Q: The target is a helix-turn-helix domain-containing protein from Clostridia: MARKDECREFKSMDDLPLMLTPYDLRDFLGKGQRQTYELINRDDFPKVKDGPHIKIPKWLLIEYINDKVRKGEPL

The starting minibinder is: MSEEELKRLNEEKGEELERSFQEALDGWRERIKKGLTPEEDEQYERILRNMANLFPGLREDIEEVIREMEEKRAS

Modelled complex:
């Protein structure tokens, strides 16, 4: 199963919503679905509950990614 | 935090987000110099290409980091 072949490209800021769904996150990171939810379920991962749905604020996601890379911690 | 509040905050943070990512590029370079696992290399490239599309003002700088990663991968 080739995740890259199934992942949507983000060609501009308009393609990335202000609040990402888990599917948007999966496509942004190029992860599998299980790996994406493992990331989302971390205690420090930026998420907002909207009823039964999880949303990920775009700017918090970017800050989170940069911090993990700086610290040498896994995404 | 409501979706409306997050949207407003995101608009207010737009310039900060771009600046924050620009300042984070040195951290990306240092991590790449230390060596990436194959999984990290694939993931970092995807993230950086998305960031170049999100921040066109940083595209040249981000593409330089990607070229550094490609050069490291080839050596």
């Amino acid at each position: 199963m080739a995740r890259k072949d199934e992942c949507r490209e983000f060609k501009s800021m308009d393609d990335l919503p202000l609040m990402l769904t888990p599917y948007d996150l999966r496509d942004f990171l190029g992860k599998g679905q299980r790996q994406t939810y493992e990331l989302i379920n971390r205690d420090d991962f930026p998420k907002v509950k909207d009823g039964p749905h999880i949303k990920i604020p775009k700017w918090l996601l970017i800050e989170y990614i940069n911090d993990k890379v700086r610290k040498g911690e896994p995404l | 935090m409501s979706e409306e509040e997050l949207k407003r905050l995101n608009e207010e943070k737009g310039e900060e987000l771009e600046r924050s990512f620009q300042e984070a590029l040195d951290g990306w370079r240092e991590r790449i110099k230390k060596g990436l696992t194959p999984e990290e290399d694939e993931q970092y490239e995807r993230i950086l290409r998305n960031m170049a599309n999100l921040f066109p003002g940083l595209r040249e700088d981000i593409e330089e980091v990607i070229r550094e990663m490609e050069e490291k991968r080839a050596s």

A: All structures and binding effects here are model predictions, so experiments might show something different.

Q: Tell me if substituting N10→L and F21→Y in the binder compromises binding.

A: Yes, predicted binding is compromised, so the starting design remains the parent. Leucine still touches target L18 and W59, and tyrosine still meets target N66. The losses lie elsewhere: binder W28, R31 and M51 part from target I65, V69 and F28, respectively. Neither substitution can be blamed alone.

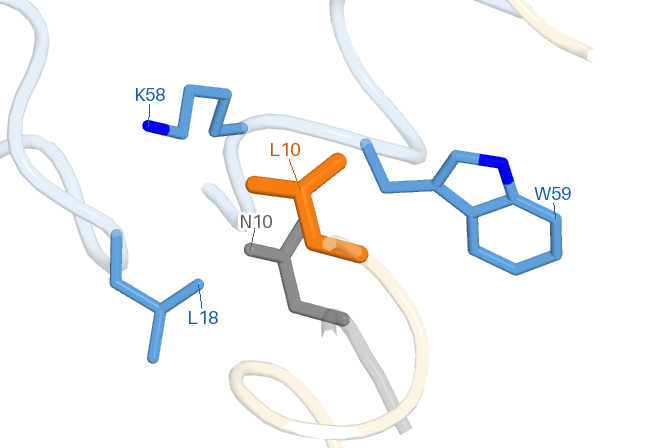
N10→L beside target L18, K58 and W59, with the old side chain gray, the new one orange and target residues blue. Here and below, any dashes link polar atoms that lie close in one sampled model; some don't hold up in repeat predictions, and the text doesn't count them.

Q: Are M1→Y, Q43→V and L54→F likely to harm binding?

A: No, they are predicted to be neutral, and the parent stays. Phenylalanine keeps leucine's contacts with target M13, L16 and F28 and adds F10 and S12, suggesting room for a larger hydrophobic group. Valine trades target L75 for K31, while position 1 has no stable contact either way.

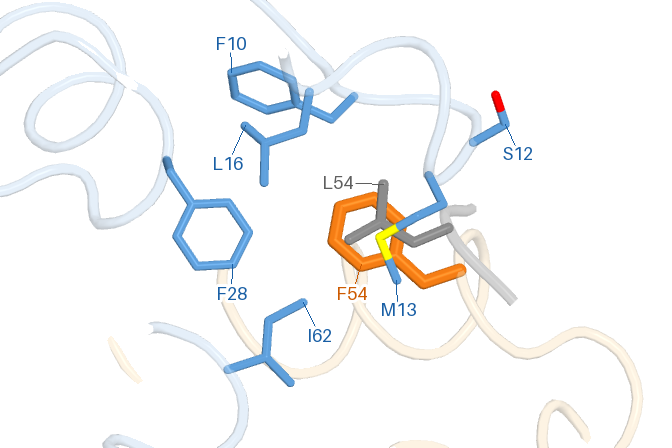
L54→F among target F10, S12, M13, L16 and F28.

Q: Characterise the binding outcome of E3→R, K7→A and E39→L.

A: Predicted binding is about unchanged, so none is kept. Position 3 loses a salt bridge to target K55 but also escapes the like charge of target D50. Alanine gives up target L18, while leucine gains target G72, E73 and P74. These changes may cancel out.

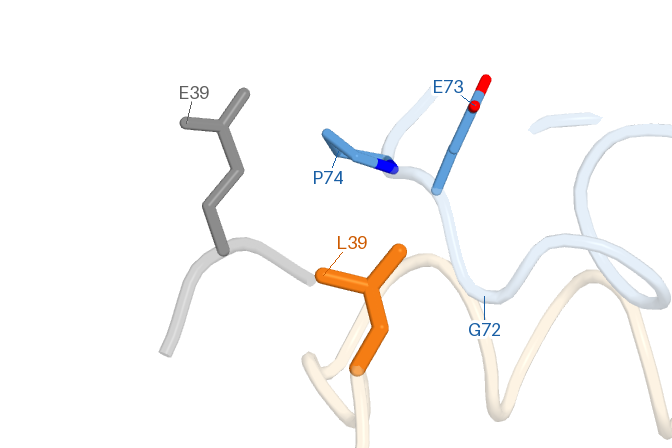
E39→L near target G72, E73 and P74, with the old binder laid onto the new pose.

Q: Tell me if L6→V, L17→F and E42→D compromise binding.

A: No, modelled binding holds level, and the parent stays. Valine moves from target M19 to L18, and phenylalanine keeps target W59 but loses I62. The shorter aspartate drops the salt bridge to target K4, which seems dispensable in this candidate.

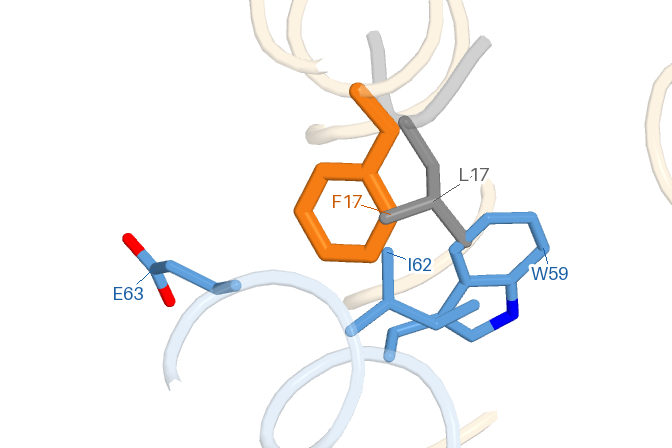
L17→F beside target W59, I62 and E63.

Q: Are Q43→F and I47→M likely to be harmful?

A: No, the prediction is neutral, and neither is kept. Phenylalanine adds target L29 and K31 to glutamine's contact with L75. Methionine retains target L29 and exchanges I65 for F28, which binder M51 releases. The hydrophobic contacts appear to be redistributed without net benefit.

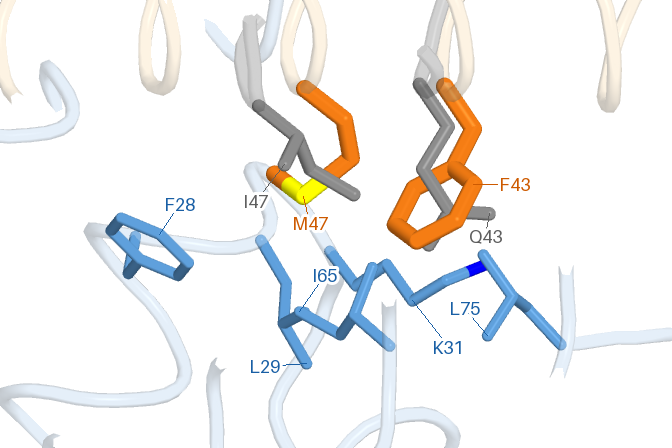
Q43→F and I47→M near target F28, L29, K31, I65 and L75.

Q: Characterise the outcome of N10→Q and R46→H.

A: Predicted binding improves, and this candidate becomes the parent. Arginine hydrogen-bonds to the target backbone at R8 and D27; histidine keeps the D27 bond and the G30 contact while settling against target C7 and L29. A compact polar ring may fit there better than a long, flexible chain. However, glutamine also changes things, keeping target W59 while leaving L18, and binder K13 gains a salt bridge to target E63, so the credit cannot be assigned.

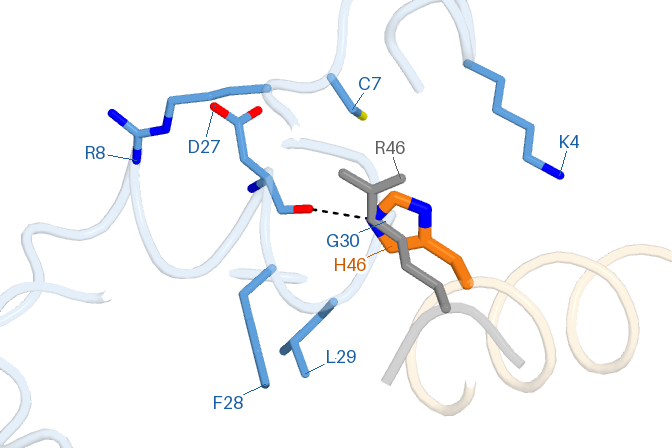
R46→H among target C7, R8, D27, L29 and G30.

Q: Tell me if Q43→F and N50→F compromise binding.

A: Yes, severely in the prediction, and both are dropped. No reliable bound arrangement emerges. In the parent, Q43 hydrogen-bonds to target K31 and N50 to the backbone of target F28, which phenylalanine side chains cannot do. The earlier tolerance of Q43→F points toward position 50, though that involves a different parent.

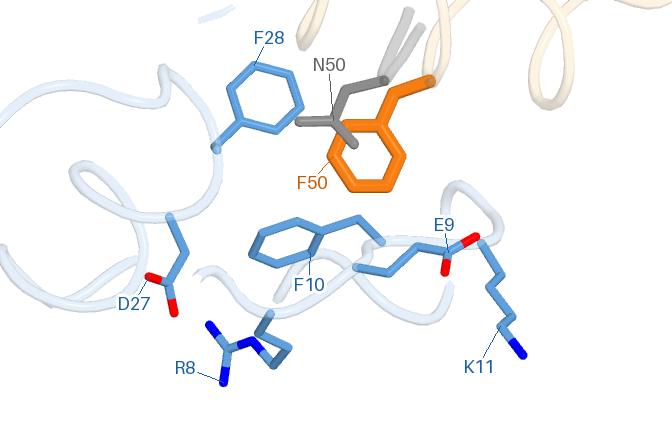
N50→F laid onto the parent's pose, near target F10, D27 and F28.

Q: Are R31→K and L54→R likely to harm binding?

A: Yes, the predicted harm is large, and the parent stays. The candidate cannot be placed confidently on the target. Binder R31 only grazes target G72, E73 and P74, whereas binder L54 rests against target M13, L16 and F28. Putting a charge into that hydrophobic patch is the likelier cause.

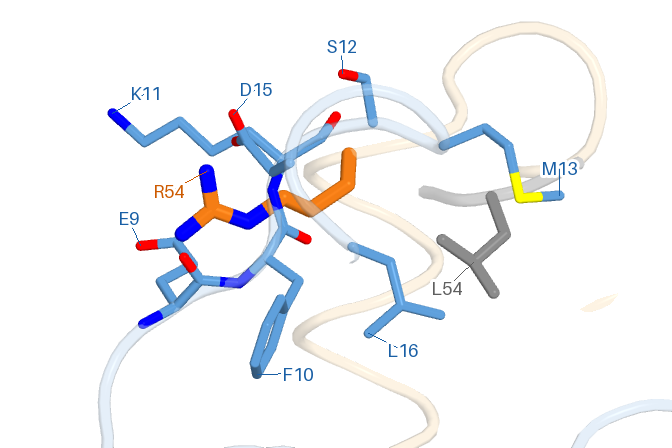
L54→R laid onto the parent's pose, near target F10, M13 and L16.

Q: Characterise the outcome of E23→K, E39→D and F55→Y.

A: Computed binding is about the same, so none carries forward. Tyrosine, in the loop after the binder's second helix, keeps target M13 but loses I62, so another aromatic ring seems acceptable. Positions 23 and 39 have little or no target contact before or after.

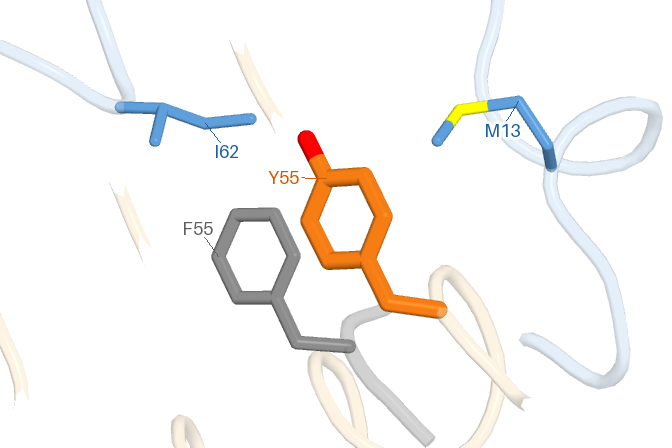
F55→Y beside target M13 and I62.

Q: Tell me if Q43→H, I47→T and L54→A compromise binding.

A: Yes, predicted binding weakens, and the parent stays. Alanine reaches target M13 but no longer L16 or F28, plausibly leaving that patch underfilled. Histidine touches target G30, K31 and L75 but lacks glutamine's hydrogen bond to K31. Threonine's new bond to the backbone of target L29 apparently does not compensate.

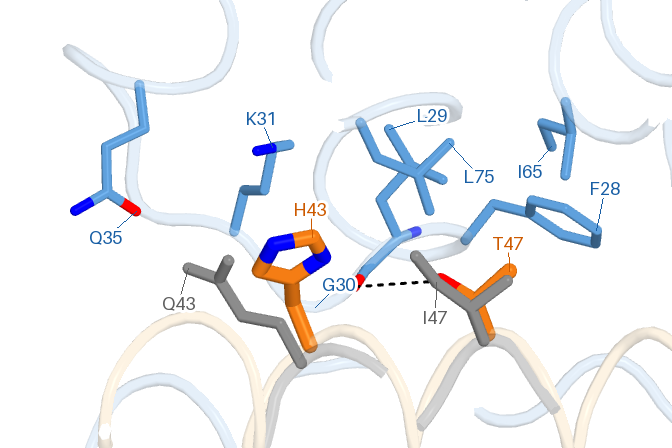
Q43→H and I47→T near target L29, G30, K31 and L75.

Q: Are R31→T, L54→F and F55→Q likely to be harmful?

A: Yes, binding is predicted to be far worse, so they are discarded. Glutamine leaves target M13 and I62 for W59, and position 54 also loses M13 as it reaches target K58 and I62. Threonine gains a bond to the backbone of target V69. Since L54→F appears in an earlier neutral candidate, losing the ring at 55 is the stronger suspect.

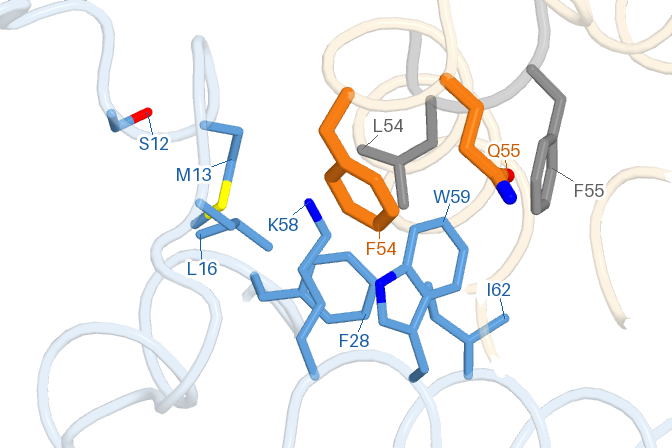
L54→F and F55→Q among target M13, L16, F28, K58, W59 and I62.

Q: Characterise the outcome of Q43→Y, I47→L and F55→M.

A: Predicted binding is impaired, and the parent stays. Methionine loses phenylalanine's hold on target M13 and I62, hinting that hydrophobicity alone is insufficient there. Tyrosine lies against target L29, K31 and L75 without the K31 hydrogen bond, and leucine moves from target L29 to F28 and I65. Any of these could contribute.

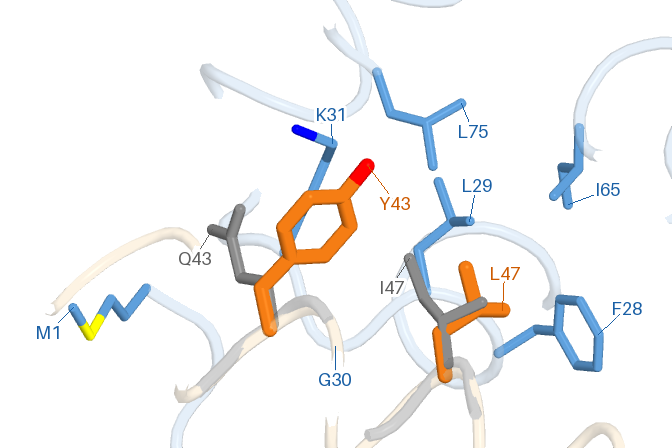
Q43→Y and I47→L near target F28, L29, K31, I65 and L75.

Q: Tell me if G14→W, H46→T and N53→Q compromise binding.

A: Yes, modelled binding falls sharply, and none is kept. Of histidine's target partners, threonine retains only L29. Glutamine touches target F10 but loses asparagine's hydrogen bond to its backbone, perhaps because it is too long. Tryptophan reaches target M13 where glycine only brushes W59, so added bulk may matter too.

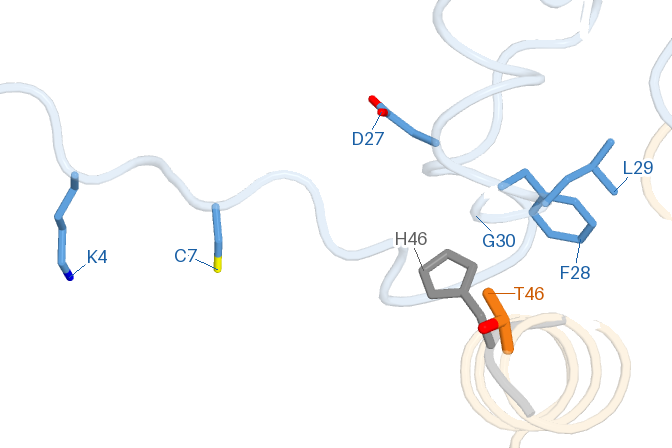
H46→T among target C7, D27, L29 and G30.

Q: Are G14→A, L17→T and F21→L likely to harm binding?

A: No, they are predicted to help greatly, and this candidate becomes the parent. All three lie along one face of the first helix. Alanine rests against target W59, which glycine hardly reaches, and generally stabilises helices. Threonine keeps target W59 and I62 while giving up E63 and a backbone bond to N66. Leucine preserves position 21's contact with target N66.

Further along, binder A24 gains target N66, and binder R31 gains target V69 and a bond to the K68 backbone. Smaller side chains at 17 and 21 may let the helix seat better, though no substitution is isolated.

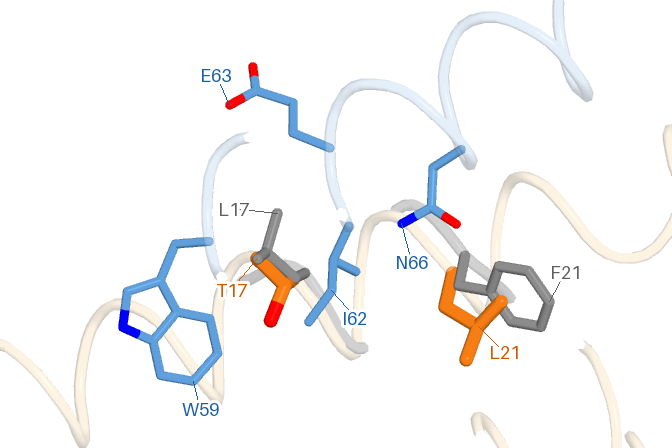
L17→T and F21→L beside target W59, I62, E63 and N66.

Q: Characterise the outcome of E42→Q, E45→M and F55→L.

A: Predicted binding is greatly impaired, and the parent stays. Leucine abandons target M13 and I62 for W59, as glutamine does at that position. Position 42 loses its bond to the backbone of target R3, while 45 remains unengaged. Binder S20 also loses hydrogen bonds to target N66 and R70, so the disturbance seems to span both helices.

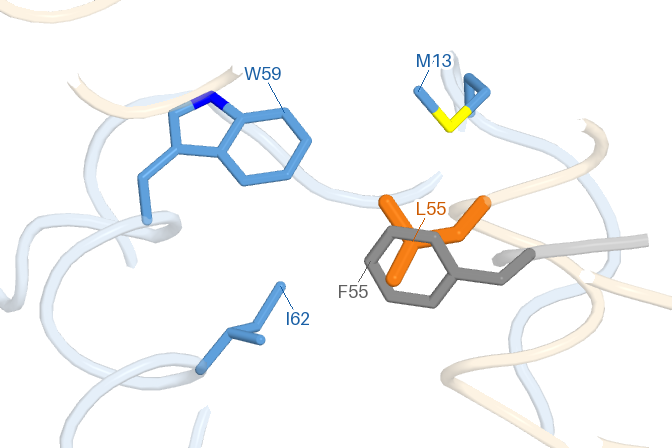
F55→L near target M13, W59 and I62.

Q: Tell me if K7→E and E11→K compromise binding.

A: No, expected binding is intact but no better, so neither is kept. These first-helix positions make no lasting target contact before or after, which probably explains why reversing their charges matters little.

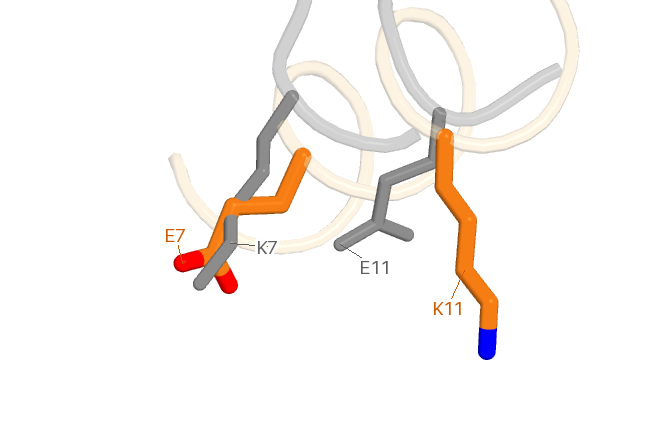
K7→E and E11→K, with no target residue close enough to draw.

Q: Are L21→K, A24→N and N53→D likely to be harmful?

A: Yes, very harmful in the prediction, and the parent stays. The binder shifts, and lysine loses leucine's contact with target N66. Aspartate loses the hydrogen bonds to target E9 and the F10 backbone; it lacks asparagine's donor group and may be repelled by E9. The new bond from position 24 to target R70 does not rescue the candidate.

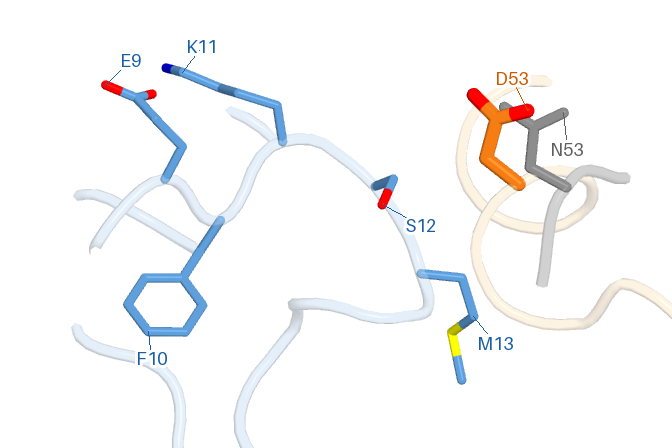
N53→D beside target E9, F10, K11 and M13.

Q: Characterise the outcome of E45→I and R49→N.

A: Predicted binding is impaired, so neither is kept. Neither second-helix position holds a stable target contact in parent or candidate, so the contacts do not explain this result.

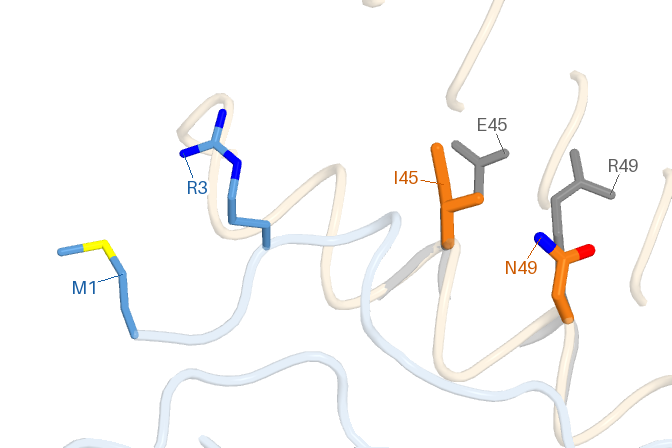
E45→I and R49→N with target M1 and R3.

Q: Which design is best overall?

A: The one carrying N10→Q, G14→A, L17→T, F21→L and R46→H. It is predicted to bind far better than the start, with a confidently modelled interface.

Its sequence is: MSEEELKRLQEEKAEETERSLQEALDGWRERIKKGLTPEEDEQYEHILRNMANLFPGLREDIEEVIREMEEKRAS

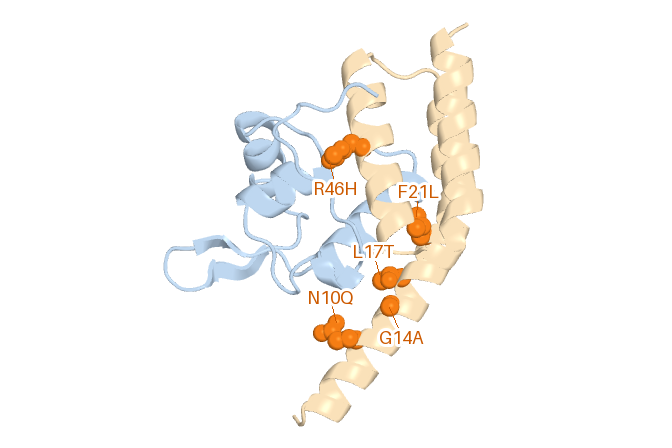
The whole final complex, with the target pale blue, the binder pale orange and side chains that differ from the start as orange spheres.

Q: What does this target want from a binder?

A: On the first helix, the predictions favor modest side chains. Binder Q10, K13, A14 and T17 gather around target W59, S20 hydrogen-bonds to target N66 and R70, and L21 and A24 lie against target N66. Binder W28 and R31 then cover target V69.

On the second helix, they favor compact polar groups that bond to the target backbone: binder H46 to D27, N50 to F10 and F28, and N53 to F10. Alongside these, hydrophobic binder I47, M51, L54 and F55 cover target M13, L16, F28, L29 and I62. Position 54 seems to need a sizeable nonpolar group, and 55 an aromatic ring that stays on target M13.

The predictions argue against arginine or alanine at 54, nonaromatic residues at 55, bulky rings at 14 or 50, charge at 21, threonine at 46 and replacing asparagine at 53. Because substitutions come in groups, each of these preferences is an inference.